Biochemist: Which surface of the target does the binder cover? The target comes from an iron-containing alcohol dehydrogenase of Clostridium butyricum, and the binder is an antibody Fv.

Target sequence: MLQQVEIKKLSNHTKNLGKSIFIVASPNGIKRTQSVIEESFYDTEKKLVFEAFNGECSKKEIDRLRQNLRENVCDIVIGIGGGKIFDTVKAVAYYEGIPVVR

Starting heavy chain (HC) and light chain (LC) variable domains: VH: EVQLVESGGGLVQPGGSLRLSCAASGYTFTVGDIHWVRQAPGKGLEWIGGIRPKKGETIFSPKFKGRFTISADTSKNTAYLQMNSLRAEDTAVYYCARSLNTGALEYWGQGTLVTVSS VL: DIQMTQSPSSLSASVGDRVTITCRASSSSPSSYYHWYQQKPGKAPKLLIYSATLLQSGVPSRFSGSRSGTDFTLTISSLQPEDFATYYCQQGNHDSKLITFGQGTKVEIK

Predicted starting complex, target first:
């Protein structure tokens, strides 16, 4: 319930930021949150791209996520989960020059 | 739990018409697109079209424009496939399925059989 | 119009085999999405992999998906008796809302 309420507010936090959203979470984090996130954004015209985090905040993981983000032309990064995920998506957002949320 | 139940299938003569229903439950009907997919005996899946129930917006596969229409009644949580001028090659199992932003057809009905024969 | 070309159209394999099915999109765009389905006779299709690589809840971990450009692969790492079925790839497009299925790959007991 608490996690669902925070996720339900994601569409409001991104309302004026971008149109293609890159969402990074652990594999289990995606399974837990995907339906709520998709429902929260359904009425928006925003594209959602989910990508699983491999567990390590490393240069290789950051580069992998940047390439995936570029292939999907995403202009916002959202991290869902713990500190390793957030540190990783902050780095991705920094190198790509785009907003990060979470 | 999300459920989709198709109904309205049956035997119909060539040139006839039939309306299929897709009754939805277990979710907010206006949050999710409903798609119709058919499968002729022994053949693959063929997407017919879909509808966004909140706005009534429809999209069809180019193959199916003209003879088939899709509608939804949000007061009944039901989507419809109206099929006109039916031909033998329209014989198939007709499924409805729900999608969200990723376009994945996560939930499917059991299917309803339409047989078009003289 | 996007075409999804699946190969092979059928294959025979033994329990325990590694099975690979490929799907090629005729074109792609940033708005495109790709999914994999399993269908057993007399049943509705079941979503296995969404967004090319993400495992659907309740699907065994022996299933995986990958993408290289417009080439998409479904892999079953160790085939089980319940995996004999027909598999379909599917493309959707967020902007056009169009959906296209591959023609299917039937996996049979050797």
């Amino acid at each position: 319930m608490l996690q669902q309420v925070e996720i339900k507010k994601l569409s409001n936090h991104t309302k004026n930021l971008g149109k293609s959203i890159f969402i990074v979470a652990s594999p289990n984090g995606i399974k837990r949150t995907q339906s709520v996130i998709e429902e929260s954004f359904y009425d928006t015209e925003k594209k959602l791209v989910f990508e699983a985090f491999n567990g390590e905040c490393s240069k290789k993981e950051i580069d992998r996520l940047r390439q995936n983000l570029r292939e999907n032309v995403c202009d916002i990064v959202i991290g869902i989960g713990g500190g390793k995920i957030f540190d990783t998506v902050k780095a991705v957002a920094y190198y790509e020059g785009i907003p990060v949320v979470r | 739990e999300v459920q989709l139940v198709e109904s309205g299938g049956g035997l119909v003569q060539p040139g006839g018409s039939l309306r299929l229903s897709c009754a939805a439950s277990g979710y907010t009907f206006t949050v999710g697109d409903i798609h119709w997919v058919r499968q002729a005996p022994g053949k693959g899946l063929e997407w017919i079209g879909g509808i966004r129930p909140k706005k009534g917006e429809t999209i069809f596969s180019p193959k199916f424009k003209g003879r088939f229409t899709i509608s939804a009644d949000t007061s009944k949580n039901t989507a419809y496939l109206q099929m006109n001028s039916l031909r033998a090659e329209d014989t198939a199992v007709y499924y409805c399925a729900r999608s969200l932003n990723t376009g994945a057809l996560e939930y499917w009905g059991q299917g309803t059989l339409v047989t078009v024969s003289s | 119009d996007i075409q999804m070309t699946q190969s092979p159209s059928s294959l025979s394999a033994s329990v325990g085999d590694r099975v690979t099915i490929t799907c090629r999109a005729s074109s792609s765009s940033p708005s495109s999405y790709y999914h994999w389905y399993q269908q057993k006779p007399g049943k509705a299709p079941k979503l296995l992999i969404y967004s090319a690589t993400l495992l659907q809840s309740g699907v065994p971990s022996r299933f995986s998906g990958s993408r290289s450009g417009t080439d998409f692969t479904l892999t079953i790492s160790s085939l089980q008796p319940e995996d004999f079925a027909t598999y379909y790839c599917q493309q959707g497009n967020h902007d056009s809302k169009l959906i296209t299925f591959g023609q299917g790959t039937k996996v049979e007991i050797k």

Structural biologist: It covers a target helix bearing Q34, E38 and E39, a loop with Y42, D43, E45 and K46, and the strand from K47 to F50. Numbering is sequential along each chain, with no antibody scheme applied. All structures and binding outcomes here are predictions, unsupported by experiment.

Biochemist: The first candidate is HC R52N, in CDR-H2. How does it fare?

Structural biologist: It is predicted to bind better and becomes the running best. The arginine hydrogen-bonds to and packs against target Y42, and forms a salt bridge with target E45. Asparagine gives up the packing and the bridge but hydrogen-bonds to both Y42 and D43 of the target. HC K55 also gains packing and a salt bridge with that aspartate, and HC N101 now packs against target E38. The shorter side chain may let CDR-H2 settle against the acidic loop.

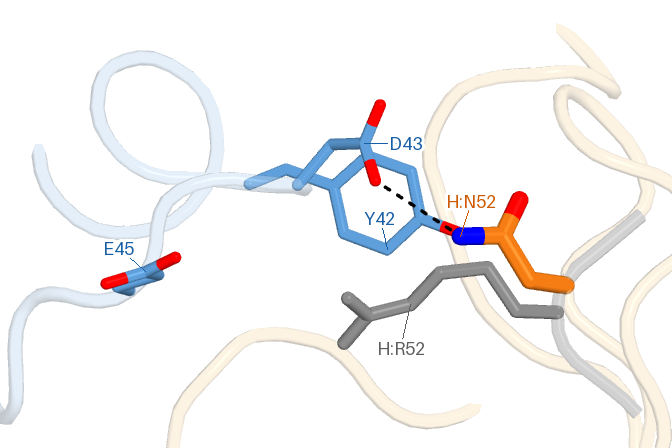
HC R52N beside target Y42, D43 and E45, with the old side chain gray, the new one orange and target residues blue. Each close-up shows one of several predicted models, with close polar atoms joined by dashes; the text goes by what most predictions agree on, which may be fewer bonds.

Biochemist: What about HC G32S in CDR-H1 together with LC Y33F in CDR-L1?

Structural biologist: The pair is superior by the score, so both carry forward. HC 32 only grazes target Y42, as glycine or serine. LC Y33 packs on target K47 and L48 and hydrogen-bonds to the L48 backbone; phenylalanine, lacking the hydroxyl, simply packs on K47 and V49. HC N52 gains packing on target Y42. Meanwhile HC T102 loses its backbone hydrogen bond to target E38, HC L100 leaves target E39, and LC P30 leaves target N72. A nonpolar ring plausibly suits the valine and the lysine's hydrocarbon stem, but neither substitution can be credited alone.

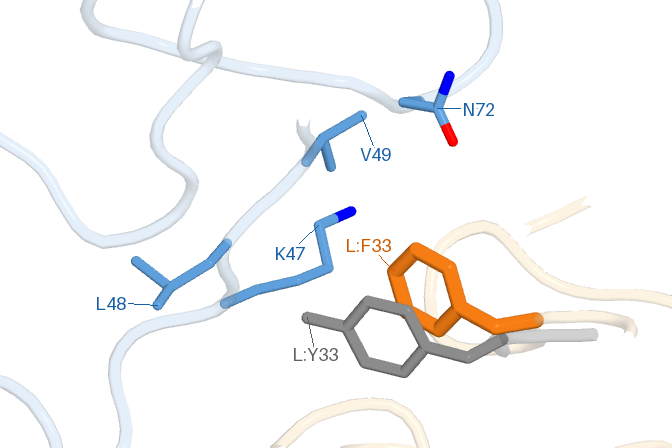
LC Y33F with target K47, L48, V49 and N72.

Biochemist: How does a candidate with HC S32V, HC N101D, LC S31V and LC L54I compare?

Structural biologist: It is far inferior by the score, and without a reliable docked structure there are no new contacts to read. In the running best, HC S32 and LC S31 just brush target Y42 and K47, respectively, while LC L54 in CDR-L2 rests on target F50. HC N101, in CDR-H3, packs on target L48 and makes a backbone hydrogen bond with target E38. An aspartate so near that glutamate could be repelled, though any of the four substitutions might be responsible.

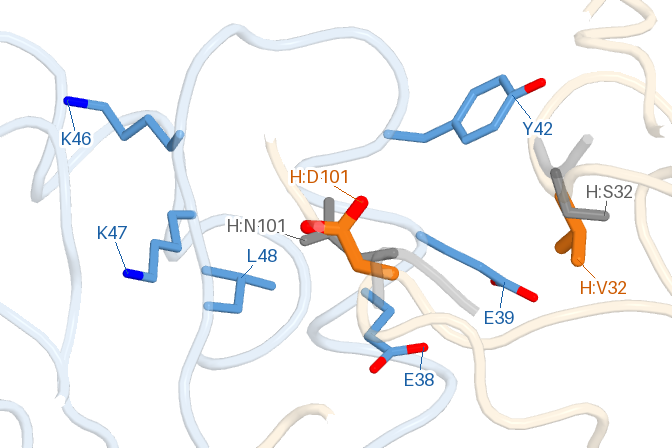
HC N101D and HC S32V with target E38, E39, Y42 and K46 to L48.

Biochemist: And HC D33P, in CDR-H1, with LC L54F?

Structural biologist: Predicted binding is much worse, and the binder's placement becomes uncertain. HC D33 hydrogen-bonds to target Y42 and packs against it. Proline cannot offer that side-chain bond and constrains the backbone. At LC 54, phenylalanine may be too large for the space leucine fills against target F50. The two effects cannot be separated.

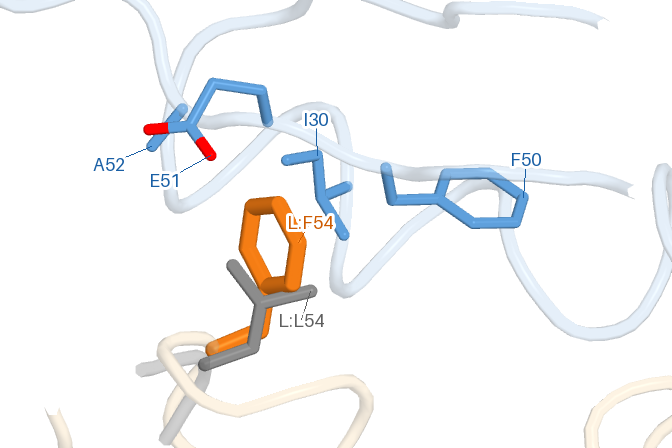
LC L54F with target I30, F50, E51 and A52.

Biochemist: Suppose the substitutions are HC T30V, HC P53W, HC T102M and LC Y50H.

Structural biologist: That candidate falls far below the running best by the score, with no dependable model of the complex. HC T30 and P53 lie at the fringe of target Y42, and HC T102 hardly reaches target L48. LC Y50, a framework residue, both packs on and hydrogen-bonds to target Q34. Histidine might fall short of that glutamine, or tryptophan in place of proline might distort CDR-H2, but these are guesses.

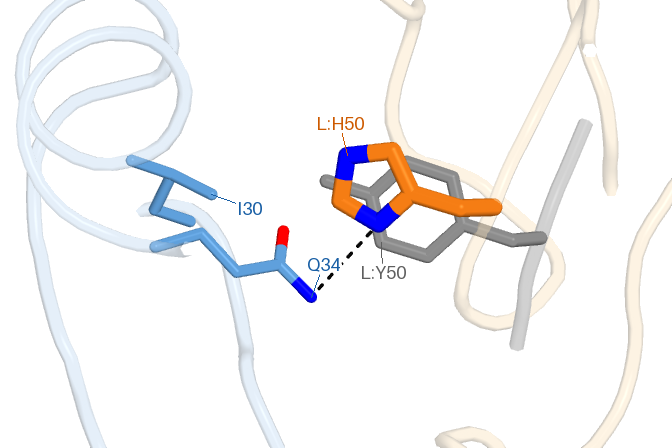
LC Y50H with target I30 and Q34.

Biochemist: What does HC N52Y do by itself?

Structural biologist: It is predicted to bind far worse, and no convincing arrangement emerges. Asparagine there hydrogen-bonds to target Y42 and D43 and packs on the tyrosine. Size alone is an incomplete explanation, since the long, flexible starting arginine is accommodated. A rigid ring probably cannot fit while keeping those bonds.

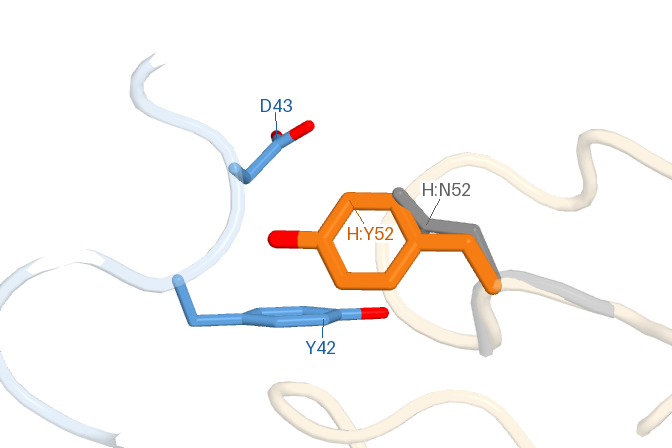
HC N52Y laid onto the earlier design's pose, with target Y42 and D43.

Biochemist: How about HC V31F, in CDR-H1, combined with LC L54F?

Structural biologist: By the score it is greatly inferior, and its docking is unresolved. HC V31 nestles against target E39 and Y42, and LC L54 against target F50, so both substitutions put rings where smaller aliphatic groups already make contact. Crowding is plausible. LC L54F has now appeared in two much poorer candidates, but each time with another substitution, so it is only a suspect.

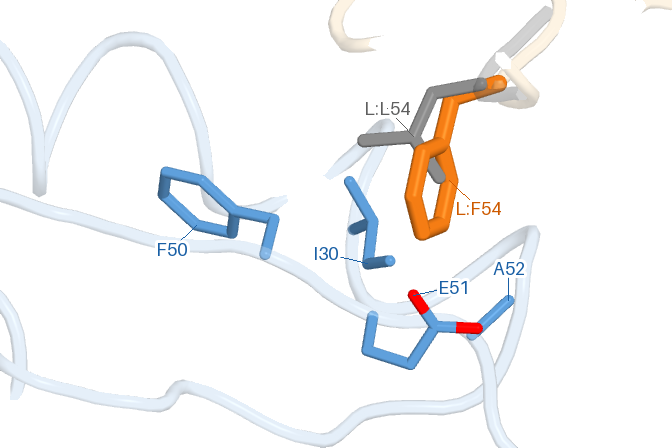
LC L54F laid onto the earlier design's pose, with target I30, F50, E51 and A52.

Biochemist: What happens with HC K55Y in CDR-H2 and LC H94N in CDR-L3?

Structural biologist: The prediction is much worse binding, with no trustworthy placement. Tyrosine removes the charge behind the salt bridge between HC K55 and target D43. LC H94 lies along target E45, K46 and K47 and hydrogen-bonds to the K46 backbone, and asparagine offers less surface for that packing. Either change could matter.

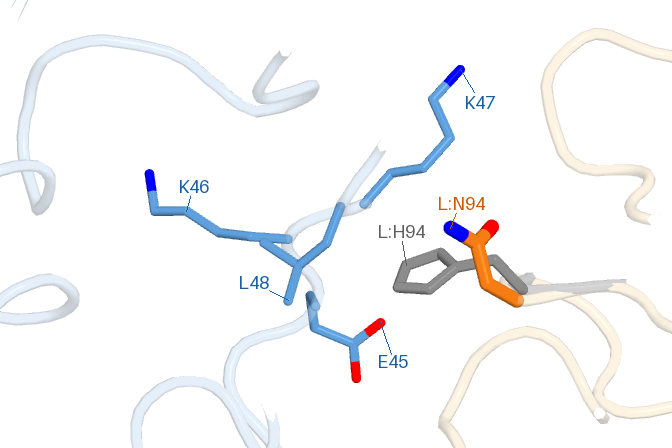
LC H94N laid onto the earlier design's pose, with target E45, K46, K47 and L48.

Biochemist: And HC K55H alone?

Structural biologist: It is about level by the score, so lysine stays. Histidine replaces the packing and salt bridge at target D43 with a hydrogen bond, and LC H94 loses its packing on target E45. The salt bridge therefore seems dispensable, at least when another polar contact takes over.

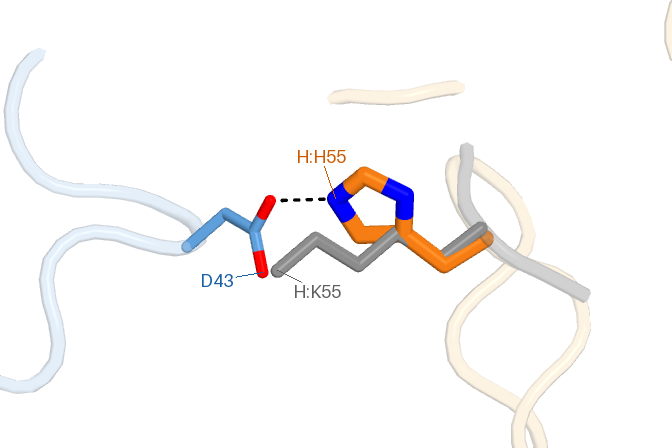
HC K55H with target D43.

Biochemist: What comes of LC L55M, in CDR-L2?

Structural biologist: Predicted binding is essentially unchanged, and the substitution is not kept. Leucine and methionine both only skim target K31. Elsewhere, LC P30 gains packing on target N72 while LC H94 loses it on target E45. Swapping similar nonpolar groups at the rim apparently matters little.

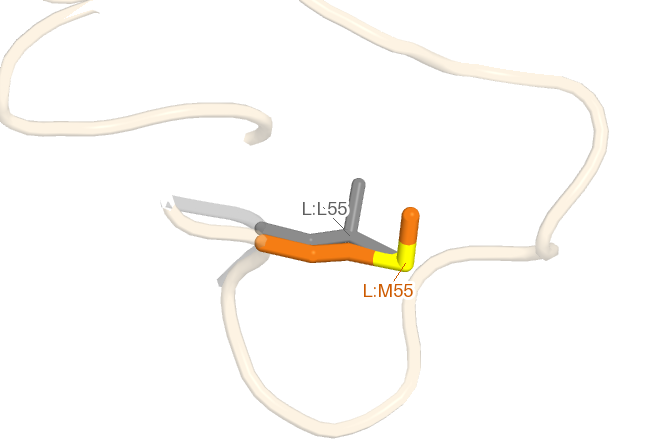
LC L55M, with no target residue close enough to be drawn.

Biochemist: Take HC T30K, HC D33A, LC F33Y and LC T53S together.

Structural biologist: They leave the candidate far inferior by the score, with no credible binding geometry. HC T30 and LC T53 have only glancing contact with target Y42 and E51, respectively. LC F33Y restores a tyrosine that earlier designs accommodate beside target K47. HC D33A removes the group that hydrogen-bonds to target Y42, as the proline substitution does. That makes it a reasonable suspect, though it is never tested alone.

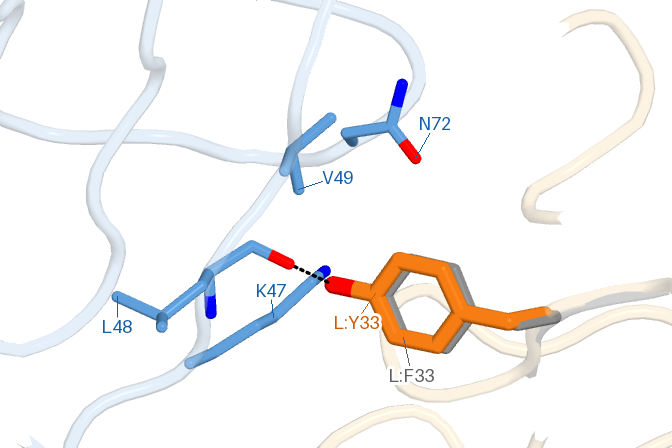
LC F33Y with target K47, L48, V49 and N72.

Biochemist: Where does HC N52D land?

Structural biologist: It is predicted to bind much worse, and the complex cannot be modelled with confidence. Aspartate has nearly the shape of asparagine, but it trades the amide's hydrogen-bond donor for a negative charge next to target D43. Repulsion is the likely cause. Arginine and asparagine, the residues accommodated here, can both donate hydrogen bonds and neither is acidic.

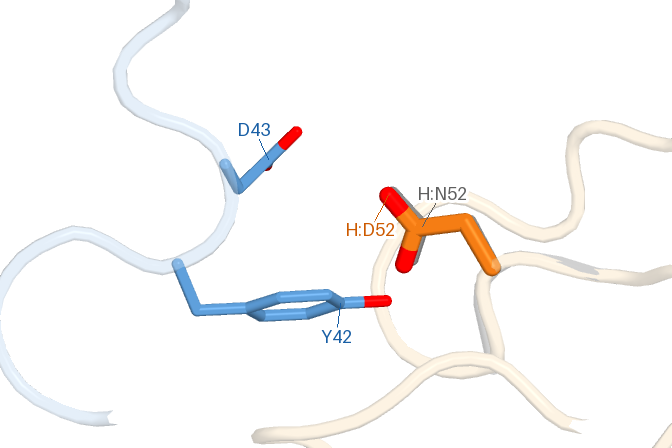
HC N52D laid onto the earlier design's pose, with target Y42 and D43.

Biochemist: What is the result for HC S32D?

Structural biologist: A large drop by the score, again without a reliable docking. Serine scarcely meets target Y42, so lost contacts do not explain it. Glycine and serine are accommodated, while aspartate and the earlier valine-containing candidate fare badly, which suggests limited room. Extra negative charge near the target's acidic patch may also hurt.

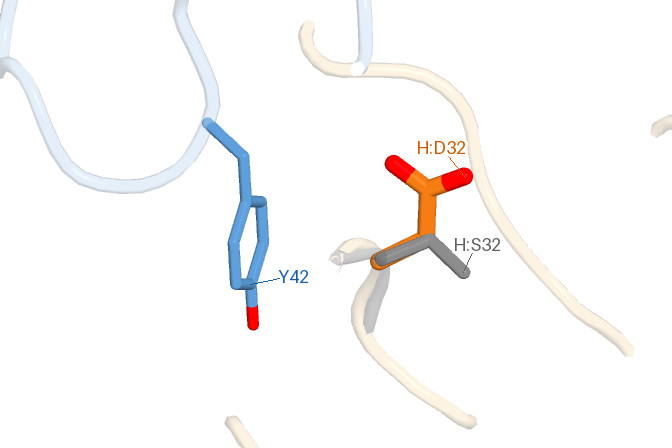
HC S32D laid onto the earlier design's pose, with target Y42.

Biochemist: And HC N101T?

Structural biologist: This candidate is superior by the score and takes over as the running best. Threonine keeps the backbone hydrogen bond with target E38 and, in place of packing on target L48, adds packing and a side-chain hydrogen bond to the glutamate. LC P30 also regains target N72. A hydroxyl is a good donor for a carboxylate, which may explain the gain.

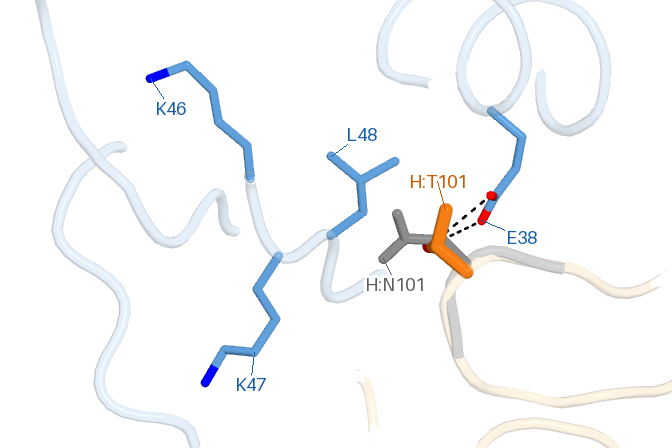
HC N101T with target E38, K46, K47 and L48.

Biochemist: What about HC T101N and HC G103Y in CDR-H3, with LC S31W and LC H94F?

Structural biologist: Together they are predicted to bind better, and all four are kept. The restored HC N101 retains the backbone bond with target E38, but gives up threonine's other contacts there to hydrogen-bond to the backbone of target K46 and L48 and pack on K47 and L48. LC W31 packs on target K47, which serine only brushes. LC F94 loses histidine's bond to the target K46 backbone but packs along E45, K46 and K47. LC K97 gains a salt bridge to target E45, while HC R98 loses one to target E39. HC 103 makes no lasting contact as glycine or tyrosine. Aromatic rings around the lysine stem may help, but no single substitution is isolated, and this does not show that asparagine beats threonine.

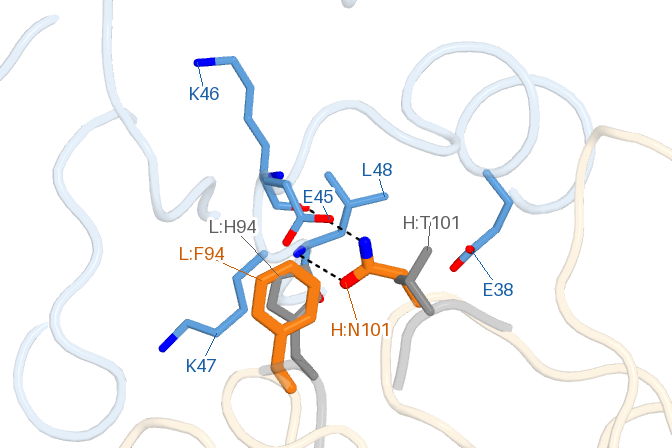
HC T101N and LC H94F with target E38, E45, K46, K47 and L48.

Biochemist: Which design is best overall?

Structural biologist: That last candidate, which carries HC G32S, R52N and G103Y and LC S31W, Y33F and H94F. It is predicted to bind far better than the start, though its modelled interface is only moderately confident.

Its sequences are: VH: EVQLVESGGGLVQPGGSLRLSCAASGYTFTVSDIHWVRQAPGKGLEWIGGINPKKGETIFSPKFKGRFTISADTSKNTAYLQMNSLRAEDTAVYYCARSLNTYALEYWGQGTLVTVSS VL: DIQMTQSPSSLSASVGDRVTITCRASSSSPWSFYHWYQQKPGKAPKLLIYSATLLQSGVPSRFSGSRSGTDFTLTISSLQPEDFATYYCQQGNFDSKLITFGQGTKVEIK

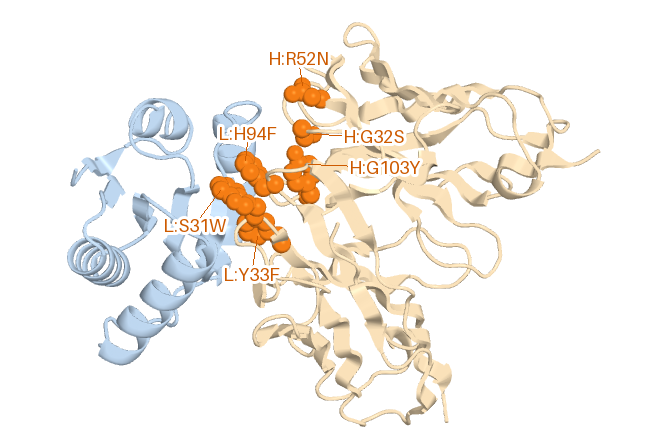
The whole final complex, with the target pale blue, the binder pale orange and side chains that differ from the start as orange spheres.

Biochemist: So what does this target want from a binder?

Structural biologist: Around target Y42 and D43, the predictions favor a compact, neutral hydrogen-bonding residue at HC 52, with lysine or histidine at HC 55 and a small residue at HC 32. HC V31 and D33 stay against the tyrosine throughout the running bests. At HC 101, they favor a neutral polar side chain that engages target E38 or the backbone around target K47.

The best model surrounds that lysine with aromatics at LC 31, 33 and 94, alongside LC P30. It also pairs LC K97 with target E45, LC Y50 with target Q34, and LC L54 with target F50.

The clearest things to avoid are aspartate at HC 32 or 52 and tyrosine at HC 52. More tentatively, since these come only in combinations, the predictions disfavor removing HC D33, adding an acid at HC 101, or enlarging HC 31 or LC 54.